Q: What surface of UvsY does this nanobody cover? These are the sequences.

UvsY target: MTLEELQEQVDKDLKINETELDLESLKTPQLHNKYLKHYNNFKLLLTRAESDYKILKRVKWEYYTGKASPKIYQEKPFNLKIMKSDIDKYLESDEELIKAKQKIDYLETIVNYLDRTLKTISSRDWQIRNSIEWRKFTSGAI

Starting nanobody: QVQLVESGGGLVQPGRSLRLSCAASGYDIIGDFLAWYRQAPGKQRELVASILSDLFTKYADSVKGRFTISRDNGKNTVYLQMNSLKPEDTAVYYCNVWLLDYWGQGTQVTVSS

A: It covers a mostly helical surface where hydrophobic patches lie among charged side chains. The binder's CDR3 sets L99 against target L45, R48, A49, K103 and L107, with binder W98 beside target R48 and D52. In CDR2, L52, L55 and F56 cover a patch around target I55, L56 and V59. CDR1 lies along target K99 and K103, where binder D28 forms a salt bridge to the former.

Numbering runs sequentially along each chain, without an antibody scheme. All structures and binding changes here are computed predictions, not experimental observations.

Q: What does S53R+L100M do in the first round?

A: It gives a large predicted loss, so the starting design remains the current lead. There, binder S53 hydrogen-bonds to target E96, and binder L100 grazes target L45. The variant cannot be placed reliably, leaving no contacts to implicate either mutation.

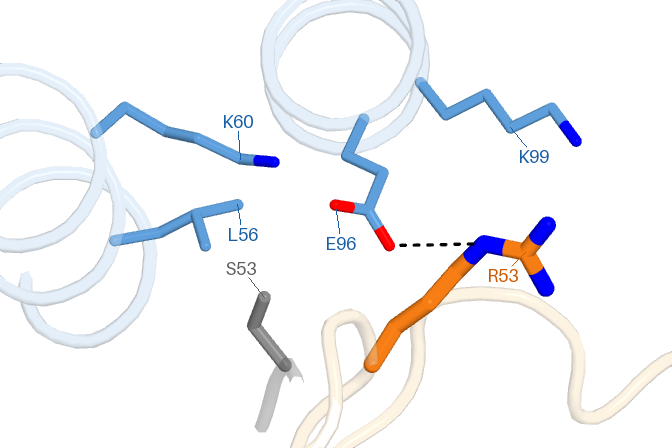
Binder S53R near target L56, K60, E96 and K99, with the old side chain gray, the new one orange and target residues blue. Here and below, any dashes link polar atoms that lie close in one sampled model; the text counts only contacts that most of the models share.

Q: How about L100F?

A: That is a predicted gain, and it becomes the current lead. Where leucine only brushes target L45, phenylalanine rests against both L45 and L107. The larger ring probably lets CDR3 bury more of this hydrophobic patch.

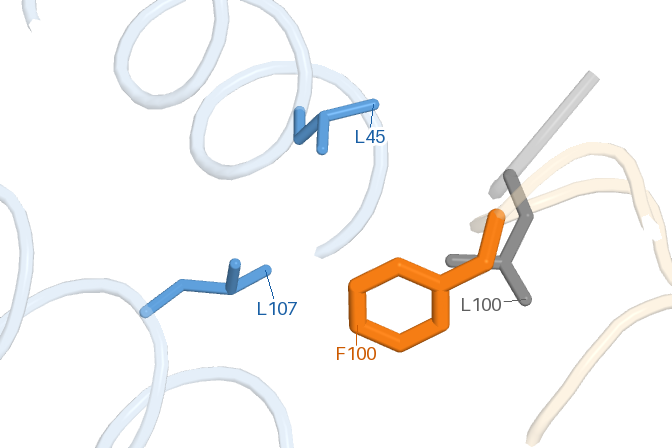
Binder L100F beside target L45 and L107.

Q: What happens with D28W+I29Y in CDR1?

A: A large predicted loss follows. In the current lead, binder D28 pairs with target K99 and makes a backbone hydrogen bond to target K103, which binder I29 hardly reaches. Tryptophan cannot form that salt bridge, but with paired mutations and no dependable pose, the cause stays open.

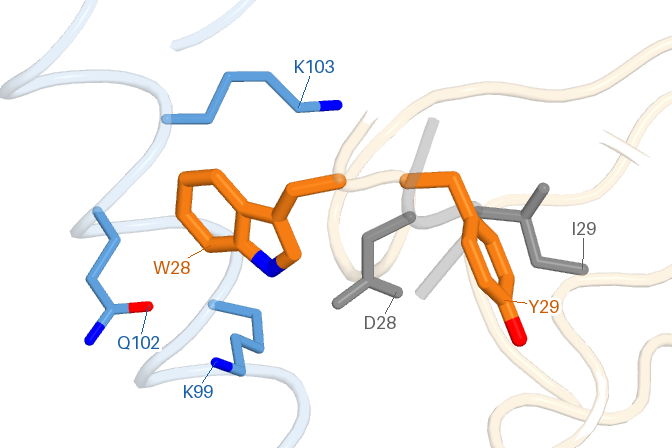
Binder D28W+I29Y with target K99, Q102 and K103.

Q: And G31H?

A: The predicted loss is large. Binder G31 sits just within reach of target L56, E96, A100 and K103, and the histidine variant has no trustworthy placement. Glycine has only a hydrogen for a side chain, so a ring may crowd this spot.

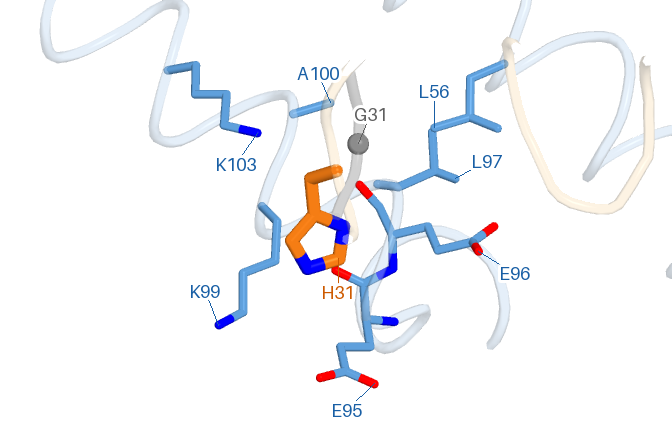
Binder G31H laid onto the earlier pose, among target residues including L56, E96, A100 and K103.

Q: What comes of G31R+S53G?

A: Another large predicted loss, again with an uncertain pose. Arginine adds bulk where binder G31 approaches the target, while S53G removes a hydroxyl that can bond to target E96. Either could contribute.

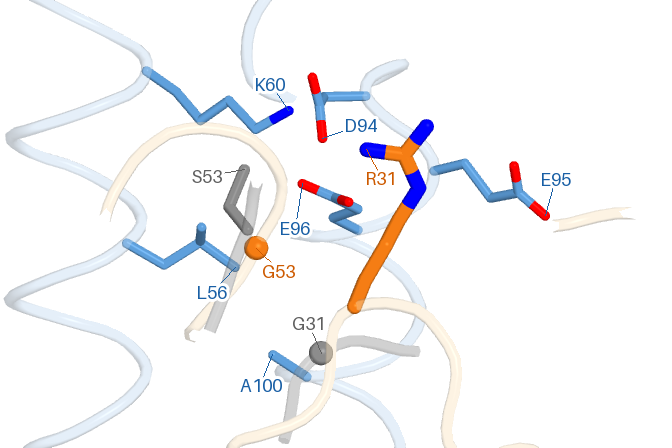
Binder G31R+S53G laid onto the earlier pose, near target L56, K60, E96 and A100.

Q: How does D28N+L99M fare?

A: It shows a large predicted loss. Asparagine removes the binder charge facing target K99. Methionine replaces a branched leucine nestled among target R48, A49, K103 and L107. No reliable structure emerges to separate their effects, and the current lead still carries only L100F.

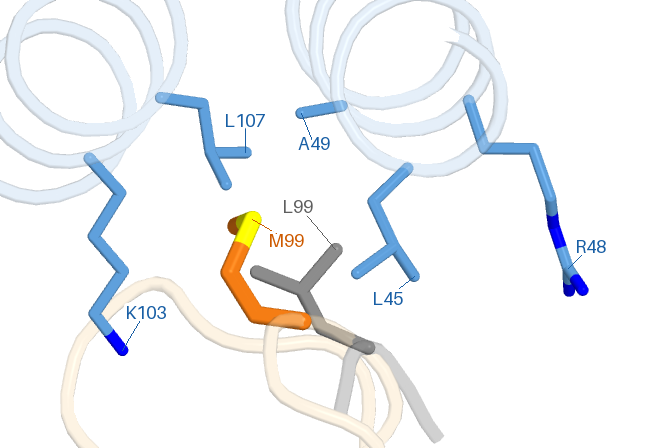
Binder L99M amid target L45, R48, A49, K103 and L107.

Q: What does the round with F56Y+W98K show?

A: A predicted gain, and both mutations join the current lead. In CDR2, tyrosine covers target I55 and V59 as phenylalanine does. In CDR3, lysine keeps the backbone hydrogen bond to target R48 and trades tryptophan's packing for a salt bridge with target D52. Elsewhere, binder I30 loses contact with target E95. The new charge pair is a plausible reason for the gain, though neither mutation is tested alone.

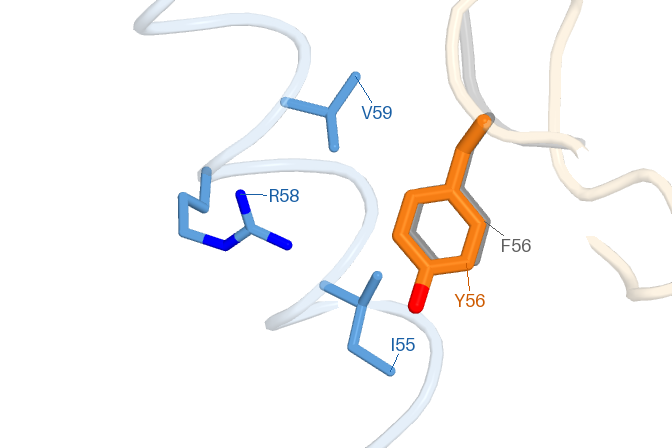
Binder F56Y beside target I55, R58 and V59.

Q: What about Y27W+D32Q?

A: This pair brings a large predicted loss. Glutamine removes a binder negative charge close to target D52 and lies against target K103, which looks reasonable. However, binder W27 makes much less contact with that lysine than tyrosine does, and binder K98 loses its bridge to target D52. Those costs may outweigh a new contact between binder L99 and target L45.

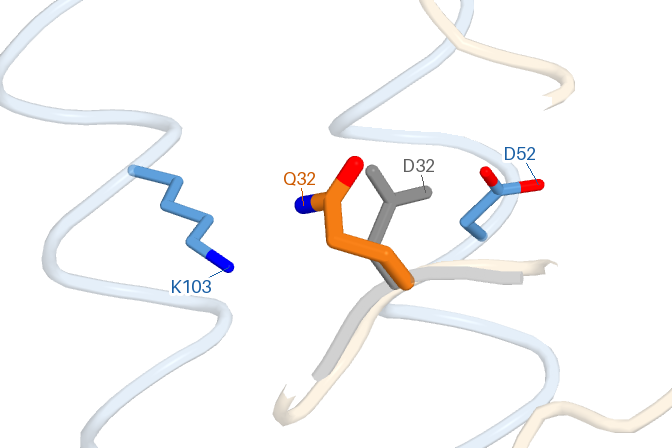
Binder D32Q with target D52 and K103.

Q: And D28K+I30F?

A: That is a predicted loss. Both positions keep their backbone hydrogen bonds to target K103, but binder K28 gives up the packing and salt bridge with target K99, and binder F30 lacks isoleucine's contact with target E96. Binder D32 gains a bridge to target K103, apparently not enough to compensate. Putting a positive charge near target lysines may be part of the cost.

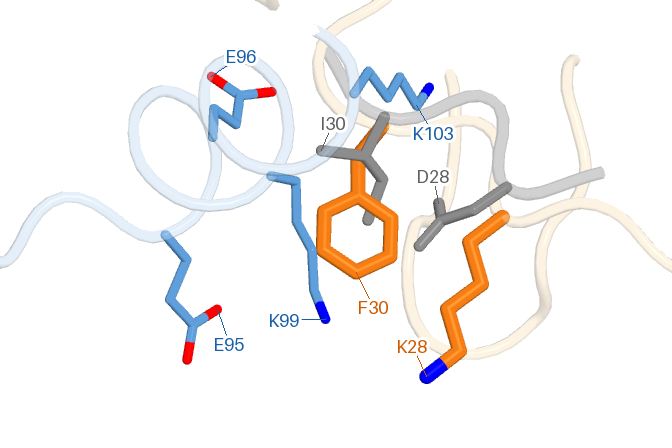
Binder D28K+I30F near target E95, E96, K99 and K103.

Q: How does Y56E+L99F turn out?

A: As a large predicted loss, with no dependable pose to inspect. Glutamate would put a charge where binder Y56 covers the nonpolar target I55 and V59. Phenylalanine might be too bulky for the leucine's place beside target A49. Both explanations are inferences from the current lead.

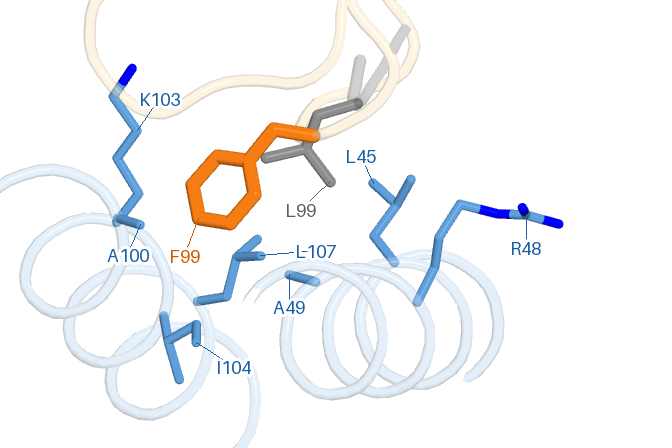
Binder L99F among target residues including R48, A49, K103 and L107.

Q: What does I30S do?

A: It yields a predicted gain and is carried into the current lead. Serine gives up isoleucine's contact with target E96 but still touches target K99 and keeps the backbone hydrogen bond to target K103. Nearby, binder D32 now forms a salt bridge with target K103 and no longer sits close to target D52. A smaller side chain may let CDR1 settle with its charges better matched.

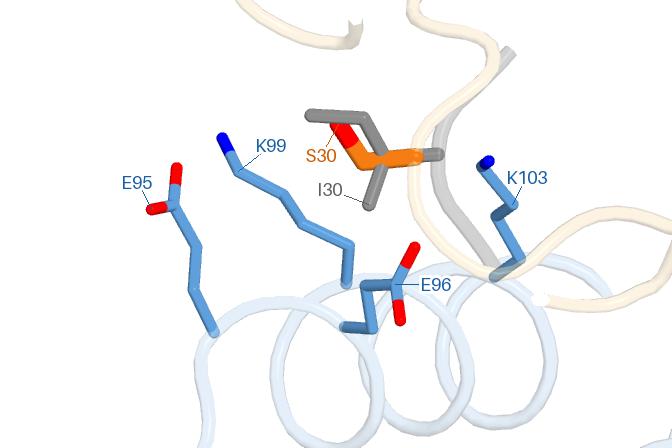
Binder I30S with target E95, E96, K99 and K103.

Q: What is the result for D28L?

A: A large predicted loss, and the complex cannot be modelled with confidence. Leucine is roughly aspartate's size but cannot pair with the charge on target K99. This mutation stands alone, so it shows that binder D28 matters in the predictions, probably through that salt bridge.

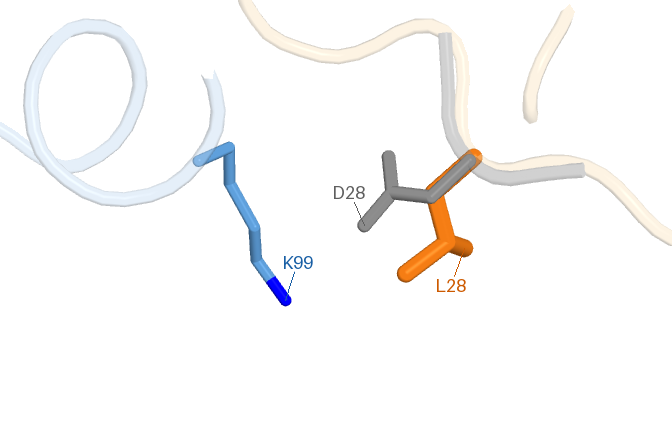
Binder D28L laid onto the earlier pose, beside target K99.

Q: And L99M by itself?

A: It produces a predicted loss. Methionine still meets target A49 and K103 but loses leucine's contacts with target R48 and L107, including the backbone hydrogen bond. Other contacts shift too: binder F100 trades target L45 for Y106, and target E96 loses its bridge to binder R71 while gaining a hydrogen bond from binder S53. Leucine's branched shape seems to seat CDR3 better.

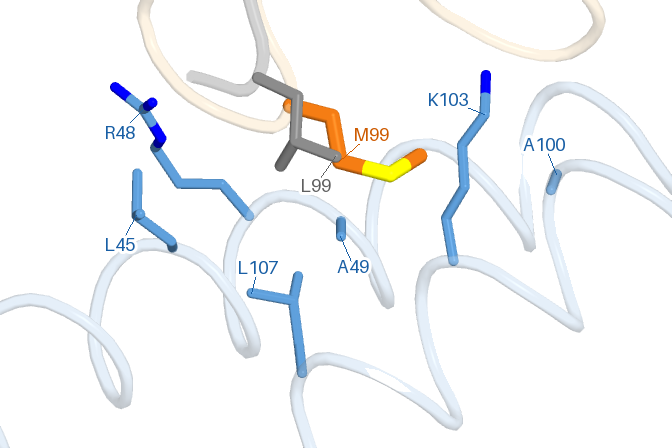
Binder L99M among target residues including R48, A49, K103 and L107.

Q: What happens in the round with D28N+S53L?

A: There is a large predicted loss, and the nanobody adopts a different pose. Binder N28 retains the backbone hydrogen bond to target K103 but no longer engages target K99. Binder S53 only skims target L56, V59 and E96, whereas its leucine replacement lies against target F42. With the binder repositioned, neither mutation can be singled out.

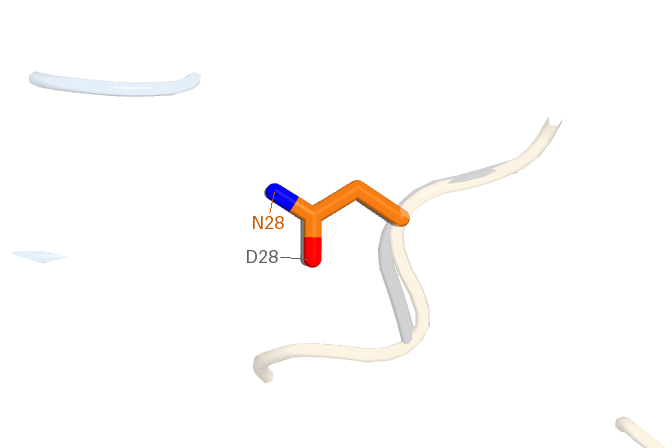
Binder D28N, with the old binder laid onto the new pose and no target residue near enough to draw.

Q: How about I29L?

A: Predicted binding is essentially unchanged, and the current lead keeps isoleucine. Either side chain only brushes target K103, so rearranging its branches probably matters little.

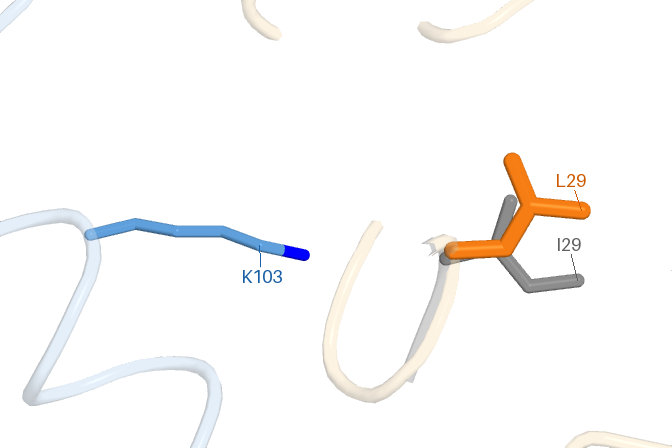
Binder I29L near target K103.

Q: What does L55M do in CDR2?

A: It comes out about level in the predictions and is not adopted. Methionine keeps leucine's contacts with target V59, Y63 and I72, dropping the one with K60. This patch appears to accept either hydrophobic shape, unlike the site holding binder L99.

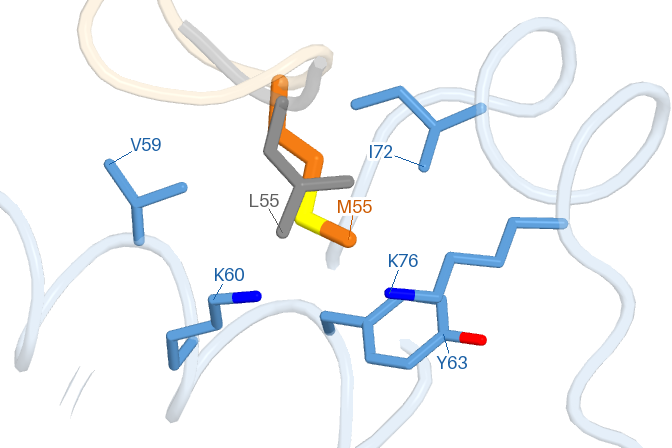
Binder L55M with target V59, K60, Y63, I72 and K76.

Q: And G31Y?

A: The result is a large predicted loss. Tyrosine reaches further than glycine, hydrogen-bonding to target E95 and leaning on E96 and K99, while binder S53 gains a bond to target E96. But binder Y27, S30 and N73 lose contacts with target K103, K99 and E96, respectively. Bulk here seems to displace its neighbours, which would also fit the histidine and arginine results.

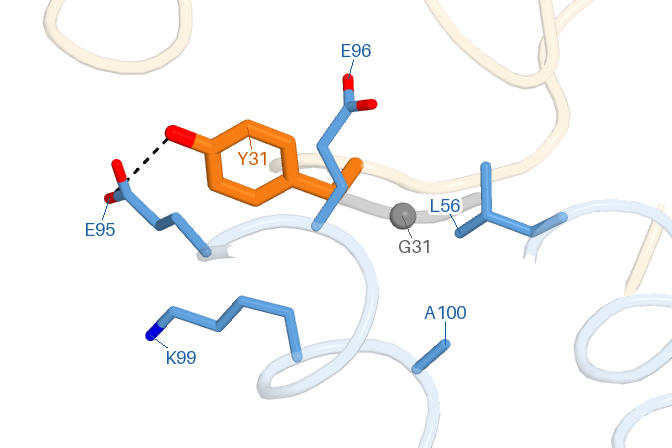
Binder G31Y among target L56, E95, E96, K99 and A100.

Q: What does Y27F+D54R give?

A: A predicted loss, so the current lead stands. Phenylalanine lies against target K103 as tyrosine does. Binder D54 has no consistent partner, while arginine bridges to target E75, bonds to the backbone of target I72 and touches target K76. These contacts look favourable and do not explain the loss.

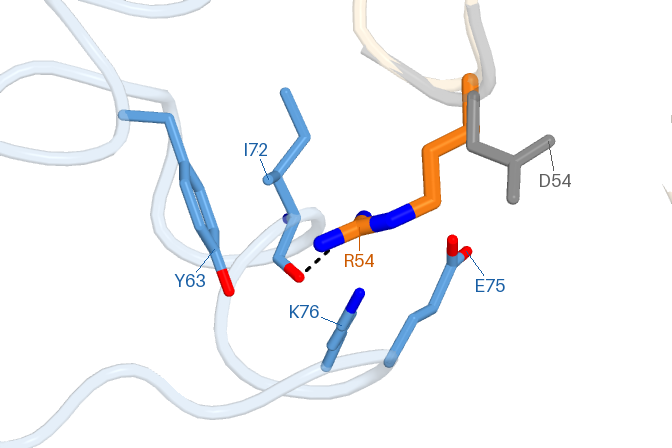
Binder D54R with target Y63, I72, E75 and K76.

Q: Which design is best overall?

A: The one carrying I30S+F56Y+W98K+L100F, which shows a large predicted gain over the start and a confidently modelled interface.

Final nanobody: QVQLVESGGGLVQPGRSLRLSCAASGYDISGDFLAWYRQAPGKQRELVASILSDLYTKYADSVKGRFTISRDNGKNTVYLQMNSLKPEDTAVYYCNVKLFDYWGQGTQVTVSS

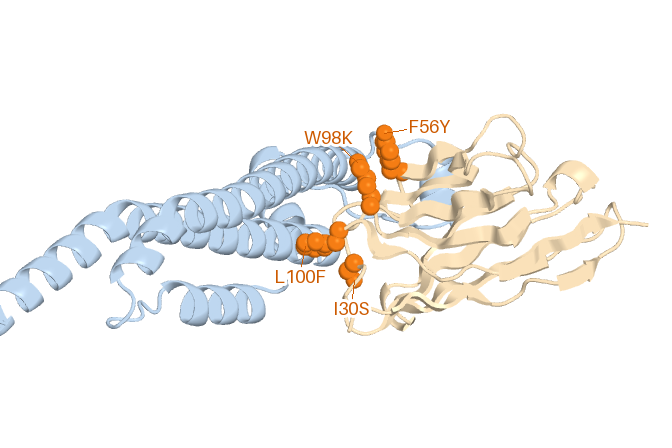
The whole final complex, with UvsY pale blue, the nanobody pale orange and side chains that differ from the start as orange spheres.

Q: What does this target want from a binder?

A: The predictions favour well-fitted hydrophobic side chains bordered by complementary charges. In CDR3, that means binder L99 among target R48, A49, K103 and L107, and an aromatic binder F100 over target L45 and L107. Binder K98 supplies a positive charge opposite target D52, though its predicted gain is shared with F56Y. In CDR2, L52, Y56 and either leucine or methionine at 55 cover the patch around target I55 and V59.

In CDR1, the predictions favour acidic D28 and D32 facing target K99 and K103, a small serine at binder position 30 and glycine at 31. Binder Y27 also rests on target K103, while framework R71 and N73 engage target E96.

They disfavour removing the charge at binder position 28, adding bulk at 31 and swapping binder L99 for methionine. Extra contacts alone are a poor guide, especially when they come at the expense of existing ones.